The target is Hfq, a bacterial RNA-binding protein. The site in play spans several of its strands, the neighbouring loops and a little of a helix, and the binder is an antibody Fv with a heavy and a light chain.

Target sequence: MSKGQTLQEPFLNALRKERIPVSIYLVNGIKLQGQIDSFDQFVVLLKNTVSQMVYKHAISTIVPSRPVKLAMPEDMQPED

Starting design: VH: QITLKESGPTLVKPTQTLTLTCTFSGFSVSSPDLYASWIRQPPGKALEWLASILAFDVKVYNPSLKSRLTVTKDTSKNQVVLTMTNMDPVDTATYYCARVSRDGLDYWGQGTLVTVSS VL: DIQMTQSPSSLSTSVGDRVTITCRASQDIDDALAWYQQKPGKAPKLLIYDADKLQSGVASRFSGSGSGTDFTFTISSLQPEDVATYFCQQLFNLPFTFGQGTKLEIK

The predicted pose of the binder on its target:
């Protein structure tokens, strides 16, 4: 798991915690809709009426349906 | 203080195109935080979501109406603009614009009644 | 589309009474539900978000509860200024559909 200062993990975690619906645009132009249920370094689990695993490398853009405030994840903060 | 105000014609003939503007005061439509929606309410009936502008100028439309709707921003006038083609008497409604926050639609315009009749 | 069904469609009661309005979603929407108040001739006003959280500046007599498919809006003690139509809205999936409304009147 990356401990870097990336924007991807704070953004995804905010969407997961807030349960804000998102549109996920894939690199091939397909649009998916749902809520981010969970994620790891490789995939995002997207839930609507069904659950589907979406590989991060296939994602072009994630657009929240409502504004979300970014916060630094606790596991990315200095622990000292 | 954030306020929104809808402007446009109050009477439209069938088949014509409706253009409505939503003017923001106290908030910039060029802001990365701008999320805005258009909603309509036929007299005595439920609210119906029409379209939204989301982050990155992404536009989403009510699927039942998407072929007739276009939403855009005019940052020079601090406005969000709705265009609806091929108007019909069933489209008679009060049209609202609203800002979308994380919590819901937190600021609404007063609405403008658009009557579609011959 | 997610259908939102409110009941009752109208309600007439007395000042000081407890008012209860329900909203049911056609599918599980978690807690992604908002309640709005619309007074005659005015735009809706957001009262409750996330099913049970009170918007800033909203009187504490208003409350909400529920999750999944069944939601309840309550006015603990009706005041004269609460005469309005009340709507729920789901914010789970597009299109963000509204309930048909409940018209609240005072006897």
């Amino acid at each position: 798991m990356s401990k870097g200062q990336t924007l991807q993990e704070p953004f995804l975690n905010a969407l997961r915690k807030e349960r804000i619906p998102v549109s996920i645009y894939l690199v091939n132009g397909i649009k998916l809709q749902g809520q981010i249920d969970s994620f790891d370094q490789f995939v995002v689990l997207l839930k609507n009426t069904v659950s589907q695993m979406v590989y991060k490398h296939a994602i072009s853009t994630i657009v929240p349906s409502r504004p979300v405030k970014l916060a630094m994840p606790e596991d990315m903060q200095p622990e000292d | 203080q954030i306020t929104l105000k809808e402007s446009g014609p109050t009477l439209v003939k069938p088949t014509q195109t409706l253009t409505l503007t939503c003017t923001f005061s106290g908030f910039s439509v060029s802001s990365p935080d701008l999320y805005a929606s258009w909603i309509r309410q036929p007299p005595g009936k439920a609210l119906e979501w029409l379209a939204s502008i989301l982050a990155f100028d992404v536009k989403v439309y009510n699927p039942s109406l998407k072929s007739r709707l276009t939403v855009t921003k005019d940052t020079s006038k601090n406005q969000v603009v709705l265009t609806m083609t091929n108007m019909d008497p069933v489209d008679t409604a009060t049209y609202y614009c609203a800002r979308v926050s994380r919590d819901g639609l937190d600021y609404w315009g007063q609405g403008t009644l658009v009557t579609v009749s011959s | 589309d997610i259908q939102m069904t409110q009941s009752p469609s109208s309600l007439s009661t007395s000042v000081g009474d407890r008012v209860t309005i329900t909203c049911r979603a056609s599918q599980d929407i978690d807690d992604a539900l908002a309640w709005y108040q619309q007074k005659p001739g005015k735009a809706p006003k957001l009262l409750i978000y996330d099913a049970d959280k009170l918007q800033s500046g909203v009187a504490s007599r208003f409350s909400g509860s529920g999750s999944g498919t069944d939601f309840t809006f309550t006015i603990s003690s009706l005041q004269p200024e609460d005469v309005a139509t009340y709507f729920c809205q789901q914010l789970f999936n597009l299109p963000f559909t509204f309930g048909q409304g409940t018209k609240l009147e005072i006897k």

Numbering runs sequentially along each chain and follows no antibody scheme. All structures here are computed, and each mutation's effect is inferred from the modelled interface, with nothing measured. Each trial ranks a variant against the parent, the best design up to that point, and its mutations carry forward only if it becomes the new parent.

Problem: Heavy Arg102, in CDR-H3, forms a salt bridge with target Glu18 and hydrogen-bonds to that residue's backbone. Its own backbone bonds to target Arg66, whose like charge lies close by. What does heavy Arg102→Gln do?

Solution: Predicted binding is much weaker, and the Fv cannot be placed reliably. Keeping the salt bridge probably matters more than relieving repulsion between the arginines.

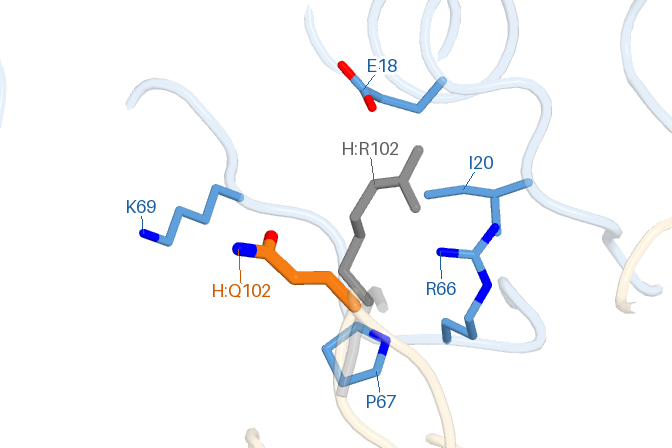
Heavy Arg102→Gln beside target Glu18, Ile20 and Arg66, with the old side chain gray, the new one orange and target residues blue. The close-ups each come from a single predicted structure, whose polar contacts are dashed; the text counts only contacts that most of the models share.

Problem: Light Phe92, in CDR-L3, only grazes target Pro21 and Gln35. How does light Phe92→Trp fare?

Solution: Predicted affinity is essentially unchanged, so the parent stays. The larger ring rests against target Arg19 and Gln35, and its backbone hydrogen-bonds to the latter, but these contacts bring no evident advantage.

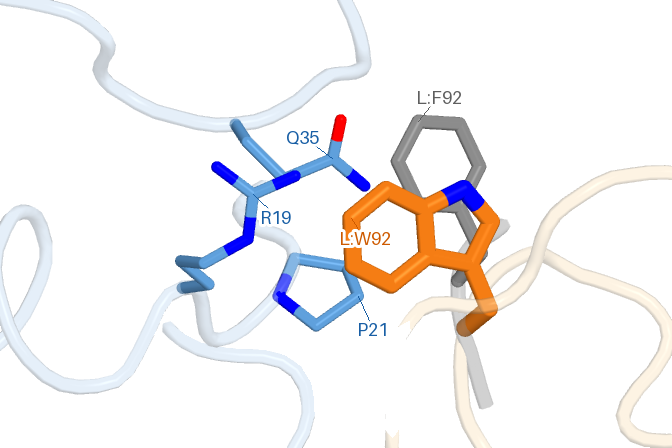
Light Phe92→Trp with target Arg19, Pro21 and Gln35.

Problem: Heavy Tyr35, in CDR-H1, hydrogen-bonds to the backbone of target Pro64 and lies against target Pro64, Arg66 and Pro67. Light Ala32, in CDR-L1, just reaches target Arg66. What follows from heavy Tyr35→Gln with light Ala32→Asp?

Solution: The variant is predicted to bind far more weakly, with no dependable model of the complex. Losing the aromatic ring is a plausible cause, though the mutations are not tested separately.

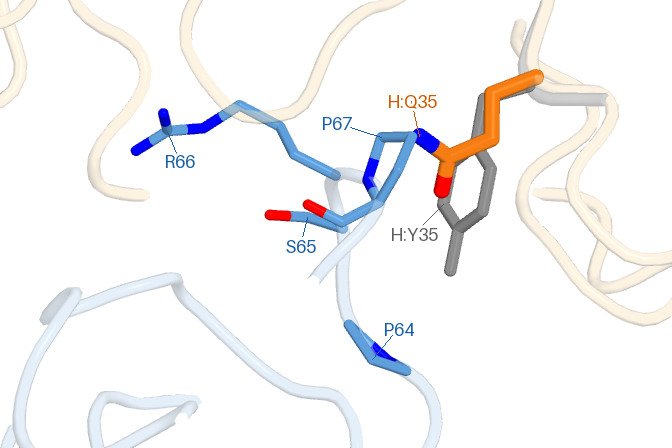
Heavy Tyr35→Gln, overlaid on the parent's pose, near target Pro64 to Pro67.

Problem: Light Asp30, in CDR-L1, brushes target Arg19 and Gln35. What if light Asp30→Pro accompanies heavy Tyr35→Met, replacing the ring beside the target's prolines?

Solution: Predicted affinity is much lower, and the binding geometry is uncertain. Methionine is hydrophobic but cannot reproduce tyrosine's hydroxyl bond, while proline may distort the light-chain loop. Either could contribute.

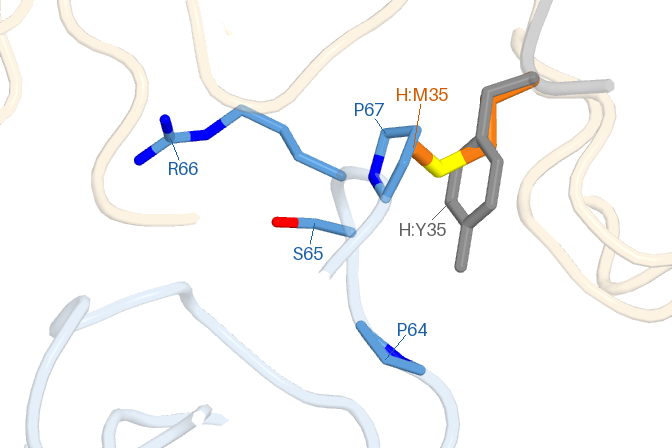
Heavy Tyr35→Met, set on the parent's pose, with target Pro64 to Pro67.

Problem: Light Asp50, in CDR-L2, has marginal contact with target Arg66, and light Leu94, in CDR-L3, has no consistent partner. What comes of light Asp50→Glu with light Leu94→Arg?

Solution: The pair is expected to hurt. No trustworthy arrangement emerges, so contacts cannot explain why. One possibility is that the new arginine brings positive charge too near target Lys31.

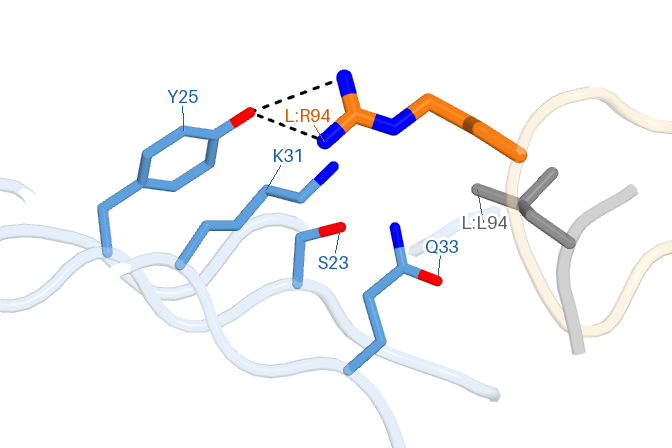
Light Leu94→Arg with target Ser23, Tyr25, Lys31 and Gln33.

Problem: Heavy Val58, in CDR-H2, sits against target Val63. How does heavy Val58→Phe do alongside light Leu94→His, which replaces the unengaged leucine?

Solution: Predicted binding is stronger, and this variant becomes the parent. Heavy Phe58 spans target Tyr25, Thr61 and Val63, while light His94 meets target Ser65 and hydrogen-bonds through its backbone to target Gln33. A broad ring plausibly covers the strand surface better than valine, but either mutation could account for the gain.

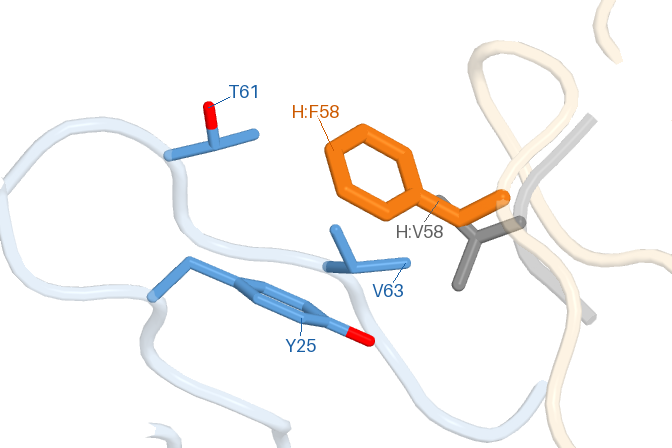
Heavy Val58→Phe with target Tyr25, Thr61 and Val63.

Problem: Heavy Leu54, in CDR-H2, touches target Val63, and light Phe92 now rests on target Pro21 and Gln35. What happens with heavy Leu54→Thr plus light Phe92→Trp?

Solution: Predicted affinity is far lower, and the complex has no well-defined arrangement. Because the tryptophan is tolerated on the starting design, suspicion falls on threonine, which is shorter and more polar than leucine and may cover the target valine poorly.

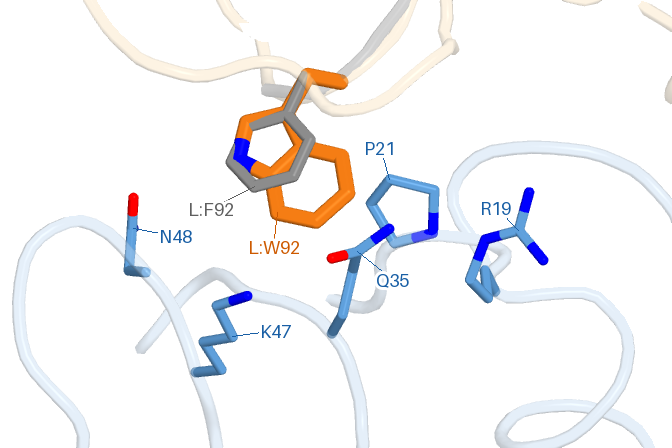
Light Phe92→Trp, superimposed on the parent's pose, near target Pro21, Gln35 and Asn48.

Problem: Heavy Phe56, also in CDR-H2, leans on target Thr61. What is the effect of heavy Phe56→Asp?

Solution: This mutation alone is expected to hurt badly, leaving the Fv's position unresolved. A small, charged side chain probably cannot replace the ring's packing, and it is costly to shield from water.

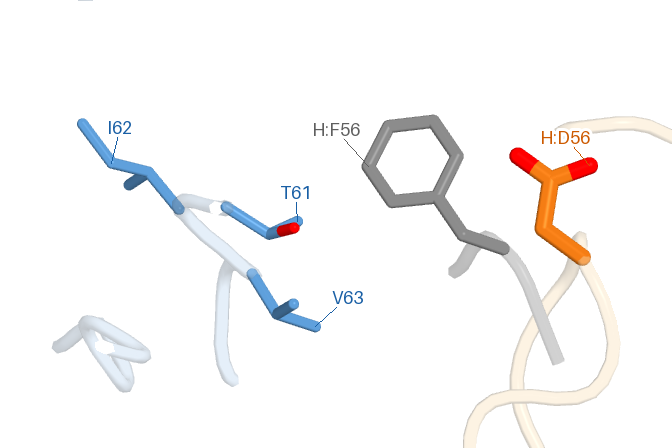
Heavy Phe56→Asp, overlaid on the parent's pose, with target Thr61, Ile62 and Val63.

Problem: Heavy Tyr35 now lies along target Pro64 to Pro67, and light Leu91, in CDR-L3, presses against target Arg66. How does heavy Tyr35→Ser with light Leu91→Glu compare?

Solution: Predicted binding is far weaker, without a reliable structure to inspect. Glutamate could in principle pair with the target arginine, but both mutations remove nonpolar surface around it, which likely costs more.

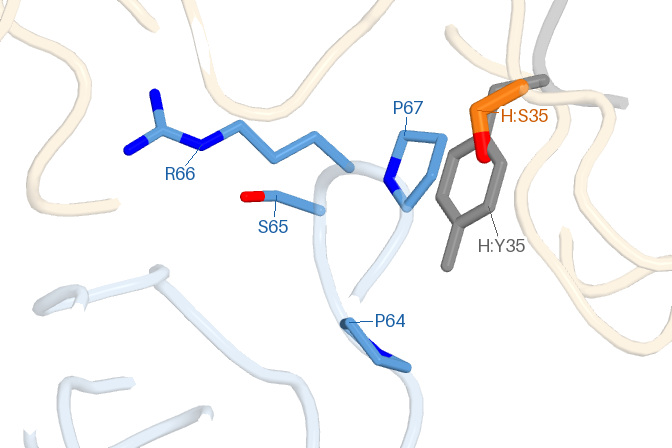
Heavy Tyr35→Ser with target Pro64, Ser65, Arg66 and Pro67.

Problem: Light Phe92 contacts target Pro21 and Gln35 in a parent carrying heavy Phe58 and light His94. What does light Phe92→Trp do on its own here?

Solution: The variant is predicted to bind more tightly and becomes the parent. Tryptophan keeps both contacts, reaches target Asn48 and uses its backbone to hydrogen-bond to target Gln33. The same mutation is neutral on the starting design, so its value appears to depend on how the surrounding residues seat the loop.

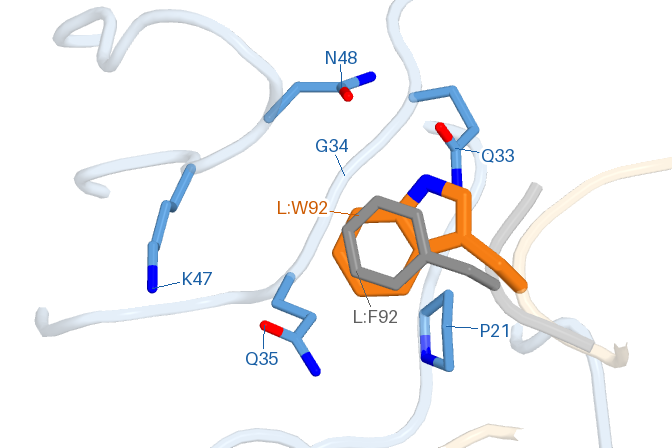
Light Phe92→Trp among target Pro21, Gln33, Gln35 and Asn48.

Problem: Heavy Tyr35 retains its hydrogen bond to target Pro64 and its packing along the adjoining loop. What does heavy Tyr35→Asp do alone?

Solution: Predicted affinity is much lower, with no clear docking geometry. This trial isolates the position, and suggests that a short carboxylate supplies neither the ring's surface nor a donor for the target backbone.

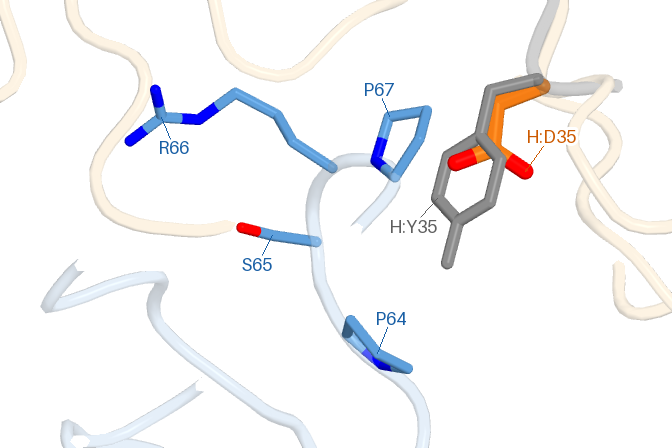
Heavy Tyr35→Asp, placed on the parent's pose, beside target Pro64 to Pro67.

Problem: Light His94 now only skims target Ser65, while heavy Tyr35 lines target Pro64 to Pro67. What results from heavy Tyr35→Met with light His94→Met?

Solution: The design is predicted to bind much more weakly, and its placement is uncertain. Since the histidine makes so little contact, the missing tyrosine is the likelier cause.

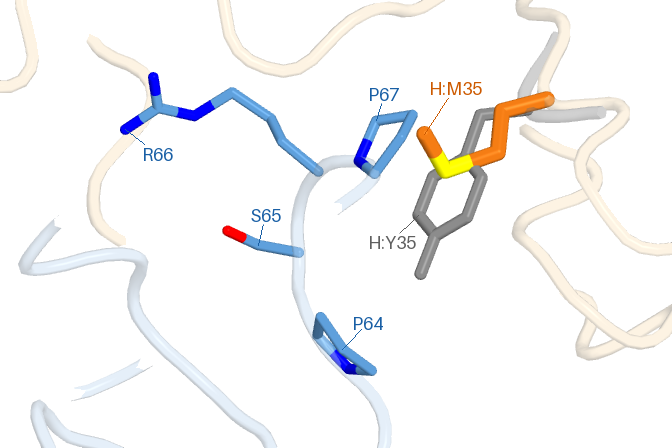
Heavy Tyr35→Met, superimposed on the parent's pose, near target Pro64 to Pro67.

Problem: Light Leu91 lies against target Arg66. How does the interface respond to light Leu91→Tyr?

Solution: Predicted binding is much weaker, although tyrosine still meets that arginine. Light Gln27 and Trp92 gain hydrogen bonds to target Asn48, but heavy Phe56 leaves target Thr61, and heavy Arg102 loses target Ile20 and its bond to the backbone of target Glu18. The bulkier ring seems to shift the Fv at the heavy chain's expense.

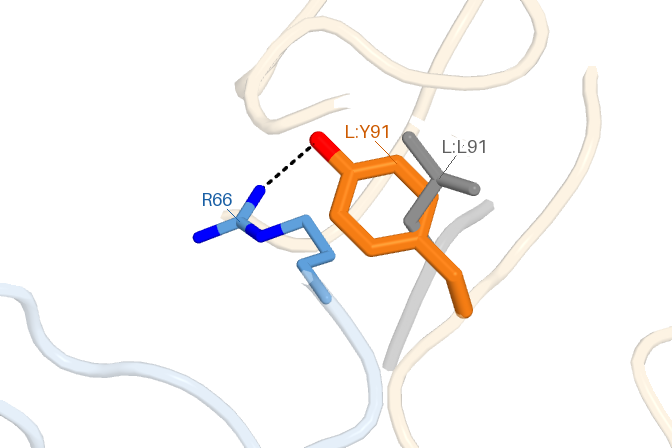
Light Leu91→Tyr beside target Arg66.

Problem: Heavy Ala55, in CDR-H2, makes glancing contact with target Val63. What does heavy Ala55→Ser change?

Solution: Predicted affinity is lower. Serine only brushes target Val63 and Pro64, and elsewhere light Trp92 loses contact with target Asn48. A hydroxyl may suit this nonpolar spot poorly, but the local contacts offer no clear explanation.

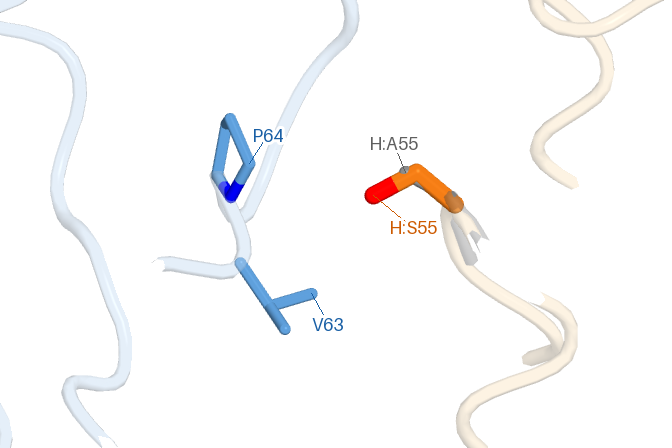
Heavy Ala55→Ser with target Val63 and Pro64.

Problem: Heavy Tyr35 and light Leu91 both touch target Arg66. What happens with heavy Tyr35→Arg and light Leu91→Pro?

Solution: Together they are expected to hurt severely, and no convincing complex is modelled. The new arginine may repel the target's, and proline may bend CDR-L3, though this trial cannot separate the effects.

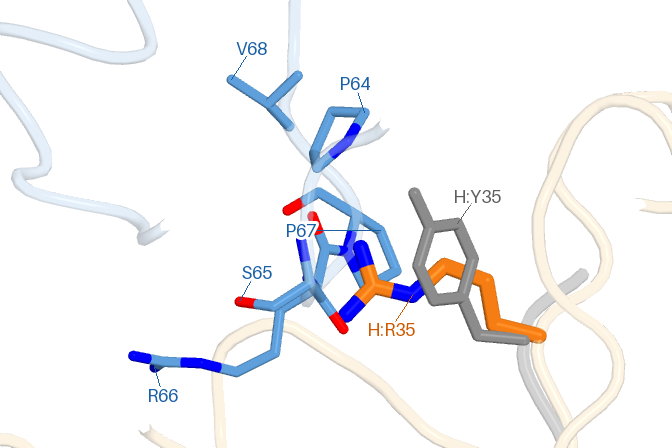
Heavy Tyr35→Arg, overlaid on the parent's pose, with target Pro64 to Val68.

Problem: Heavy Tyr35 and Leu54 cover adjoining ground, target Pro64 to Pro67 and target Val63 respectively. How do heavy Tyr35→Ile and heavy Leu54→Glu fare together?

Solution: The variant is predicted to bind far more weakly, with no settled orientation. Isoleucine lacks the hydrogen-bonding hydroxyl, and glutamate would put charge against a valine, so both are plausible liabilities.

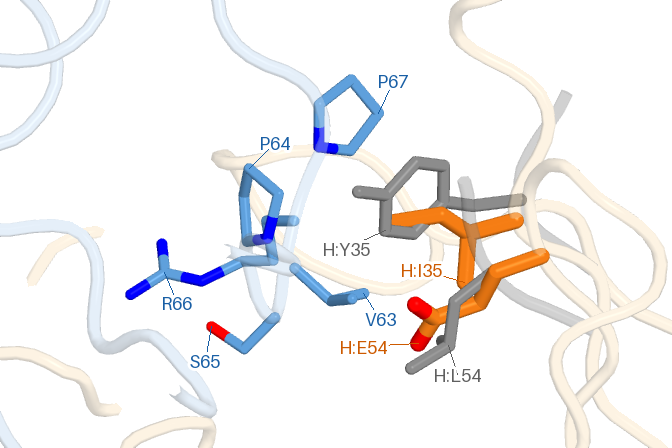
Heavy Tyr35→Ile and Leu54→Glu, set on the parent's pose, along target Val63 to Pro67.

Problem: Light Trp92 contacts target Pro21, Gln35 and Asn48, and its backbone bonds to target Gln33. What does light Trp92→Pro do?

Solution: Predicted affinity is far lower. Of those partners, proline keeps only target Pro21. Light Asp30 also loses a hydrogen bond to target Gln35, and heavy Arg102 loses target Ile20 and its bond to the backbone of target Glu18. An aromatic residue here probably helps position the wider interface.

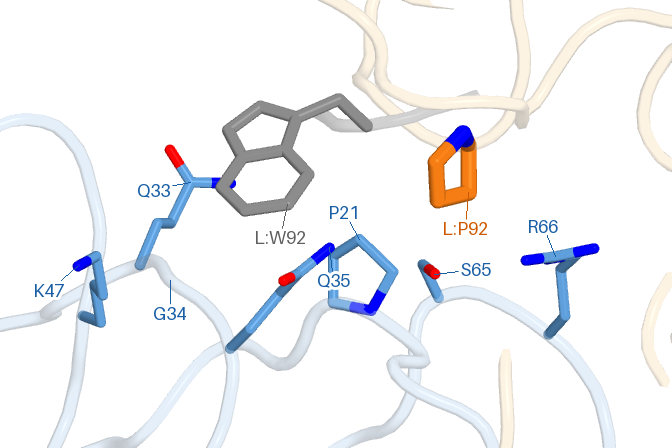
Light Trp92→Pro with target Pro21, Gln33, Gly34 and Gln35.

Problem: Heavy Leu54 rests on target Val63, and light Asn93, in CDR-L3, on target Gln33. What comes of heavy Leu54→Phe with light Asn93→Asp?

Solution: Predicted binding is stronger, and both mutations are kept. Each residue retains its partner, and light Asp93 adds a salt bridge to target Lys31. The backbone of light Leu91 now bonds to target Ser65, and light Trp92 reaches target Gly34. Meanwhile heavy Phe56 and Phe58 leave target Thr61, and heavy Tyr35 stops packing against target Pro64 but keeps its hydrogen bond. The charge pair is an appealing explanation, although the new ring may also contribute.

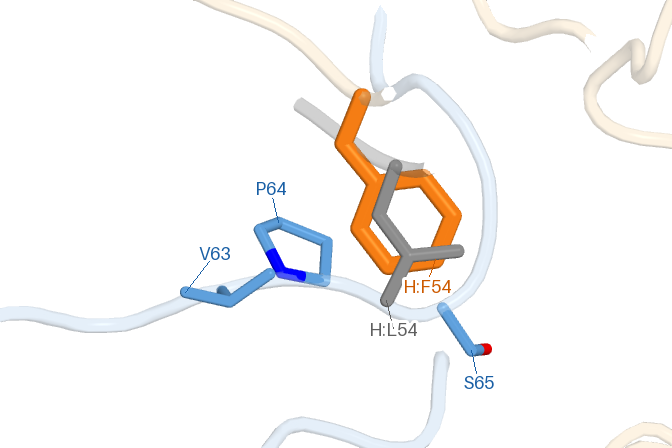
Heavy Leu54→Phe with target Val63, Pro64 and Ser65.

This last variant ranks best overall, with much higher predicted affinity than the start and a confidently modelled interface. It carries heavy Leu54→Phe and Val58→Phe, and light Phe92→Trp, Asn93→Asp and Leu94→His.

Final design: VH: QITLKESGPTLVKPTQTLTLTCTFSGFSVSSPDLYASWIRQPPGKALEWLASIFAFDFKVYNPSLKSRLTVTKDTSKNQVVLTMTNMDPVDTATYYCARVSRDGLDYWGQGTLVTVSS VL: DIQMTQSPSSLSTSVGDRVTITCRASQDIDDALAWYQQKPGKAPKLLIYDADKLQSGVASRFSGSGSGTDFTFTISSLQPEDVATYFCQQLWDHPFTFGQGTKLEIK

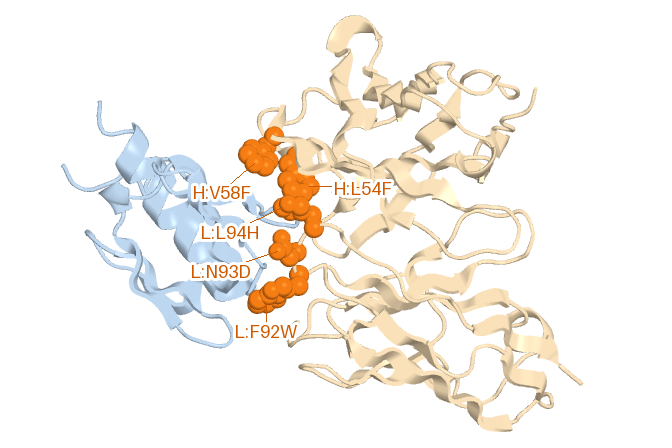
The whole final complex, with the target pale blue, the binder pale orange and side chains that differ from the start as orange spheres.

What does this target want from a binder? On the heavy chain, the predictions favor tyrosine at position 35, offering a ring to target Ser65 to Pro67 and a hydrogen bond to the backbone of target Pro64, and arginine at position 102 to pair with target Glu18. They also favor a nonpolar CDR-H2 facing target Val63 and Tyr25, with alanine at heavy 55 and phenylalanines at heavy 54, 56 and 58.

On the light chain, they favor leucine at 91 against target Arg66, and tryptophan at 92 across target Pro21 and Gln33 to Gln35. In the best model, light Asp30, Asp50 and Asp93 meet the positive charges of target Arg19, Arg66 and Lys31 respectively. Support for heavy Phe54 and Phe58 and for light Asp93 and His94 comes only from paired mutations.

The predictions disfavor replacing heavy Tyr35, removing the charge of heavy Arg102, making heavy 54 to 56 polar or acidic, enlarging light Leu91 to tyrosine, and putting proline at light 92.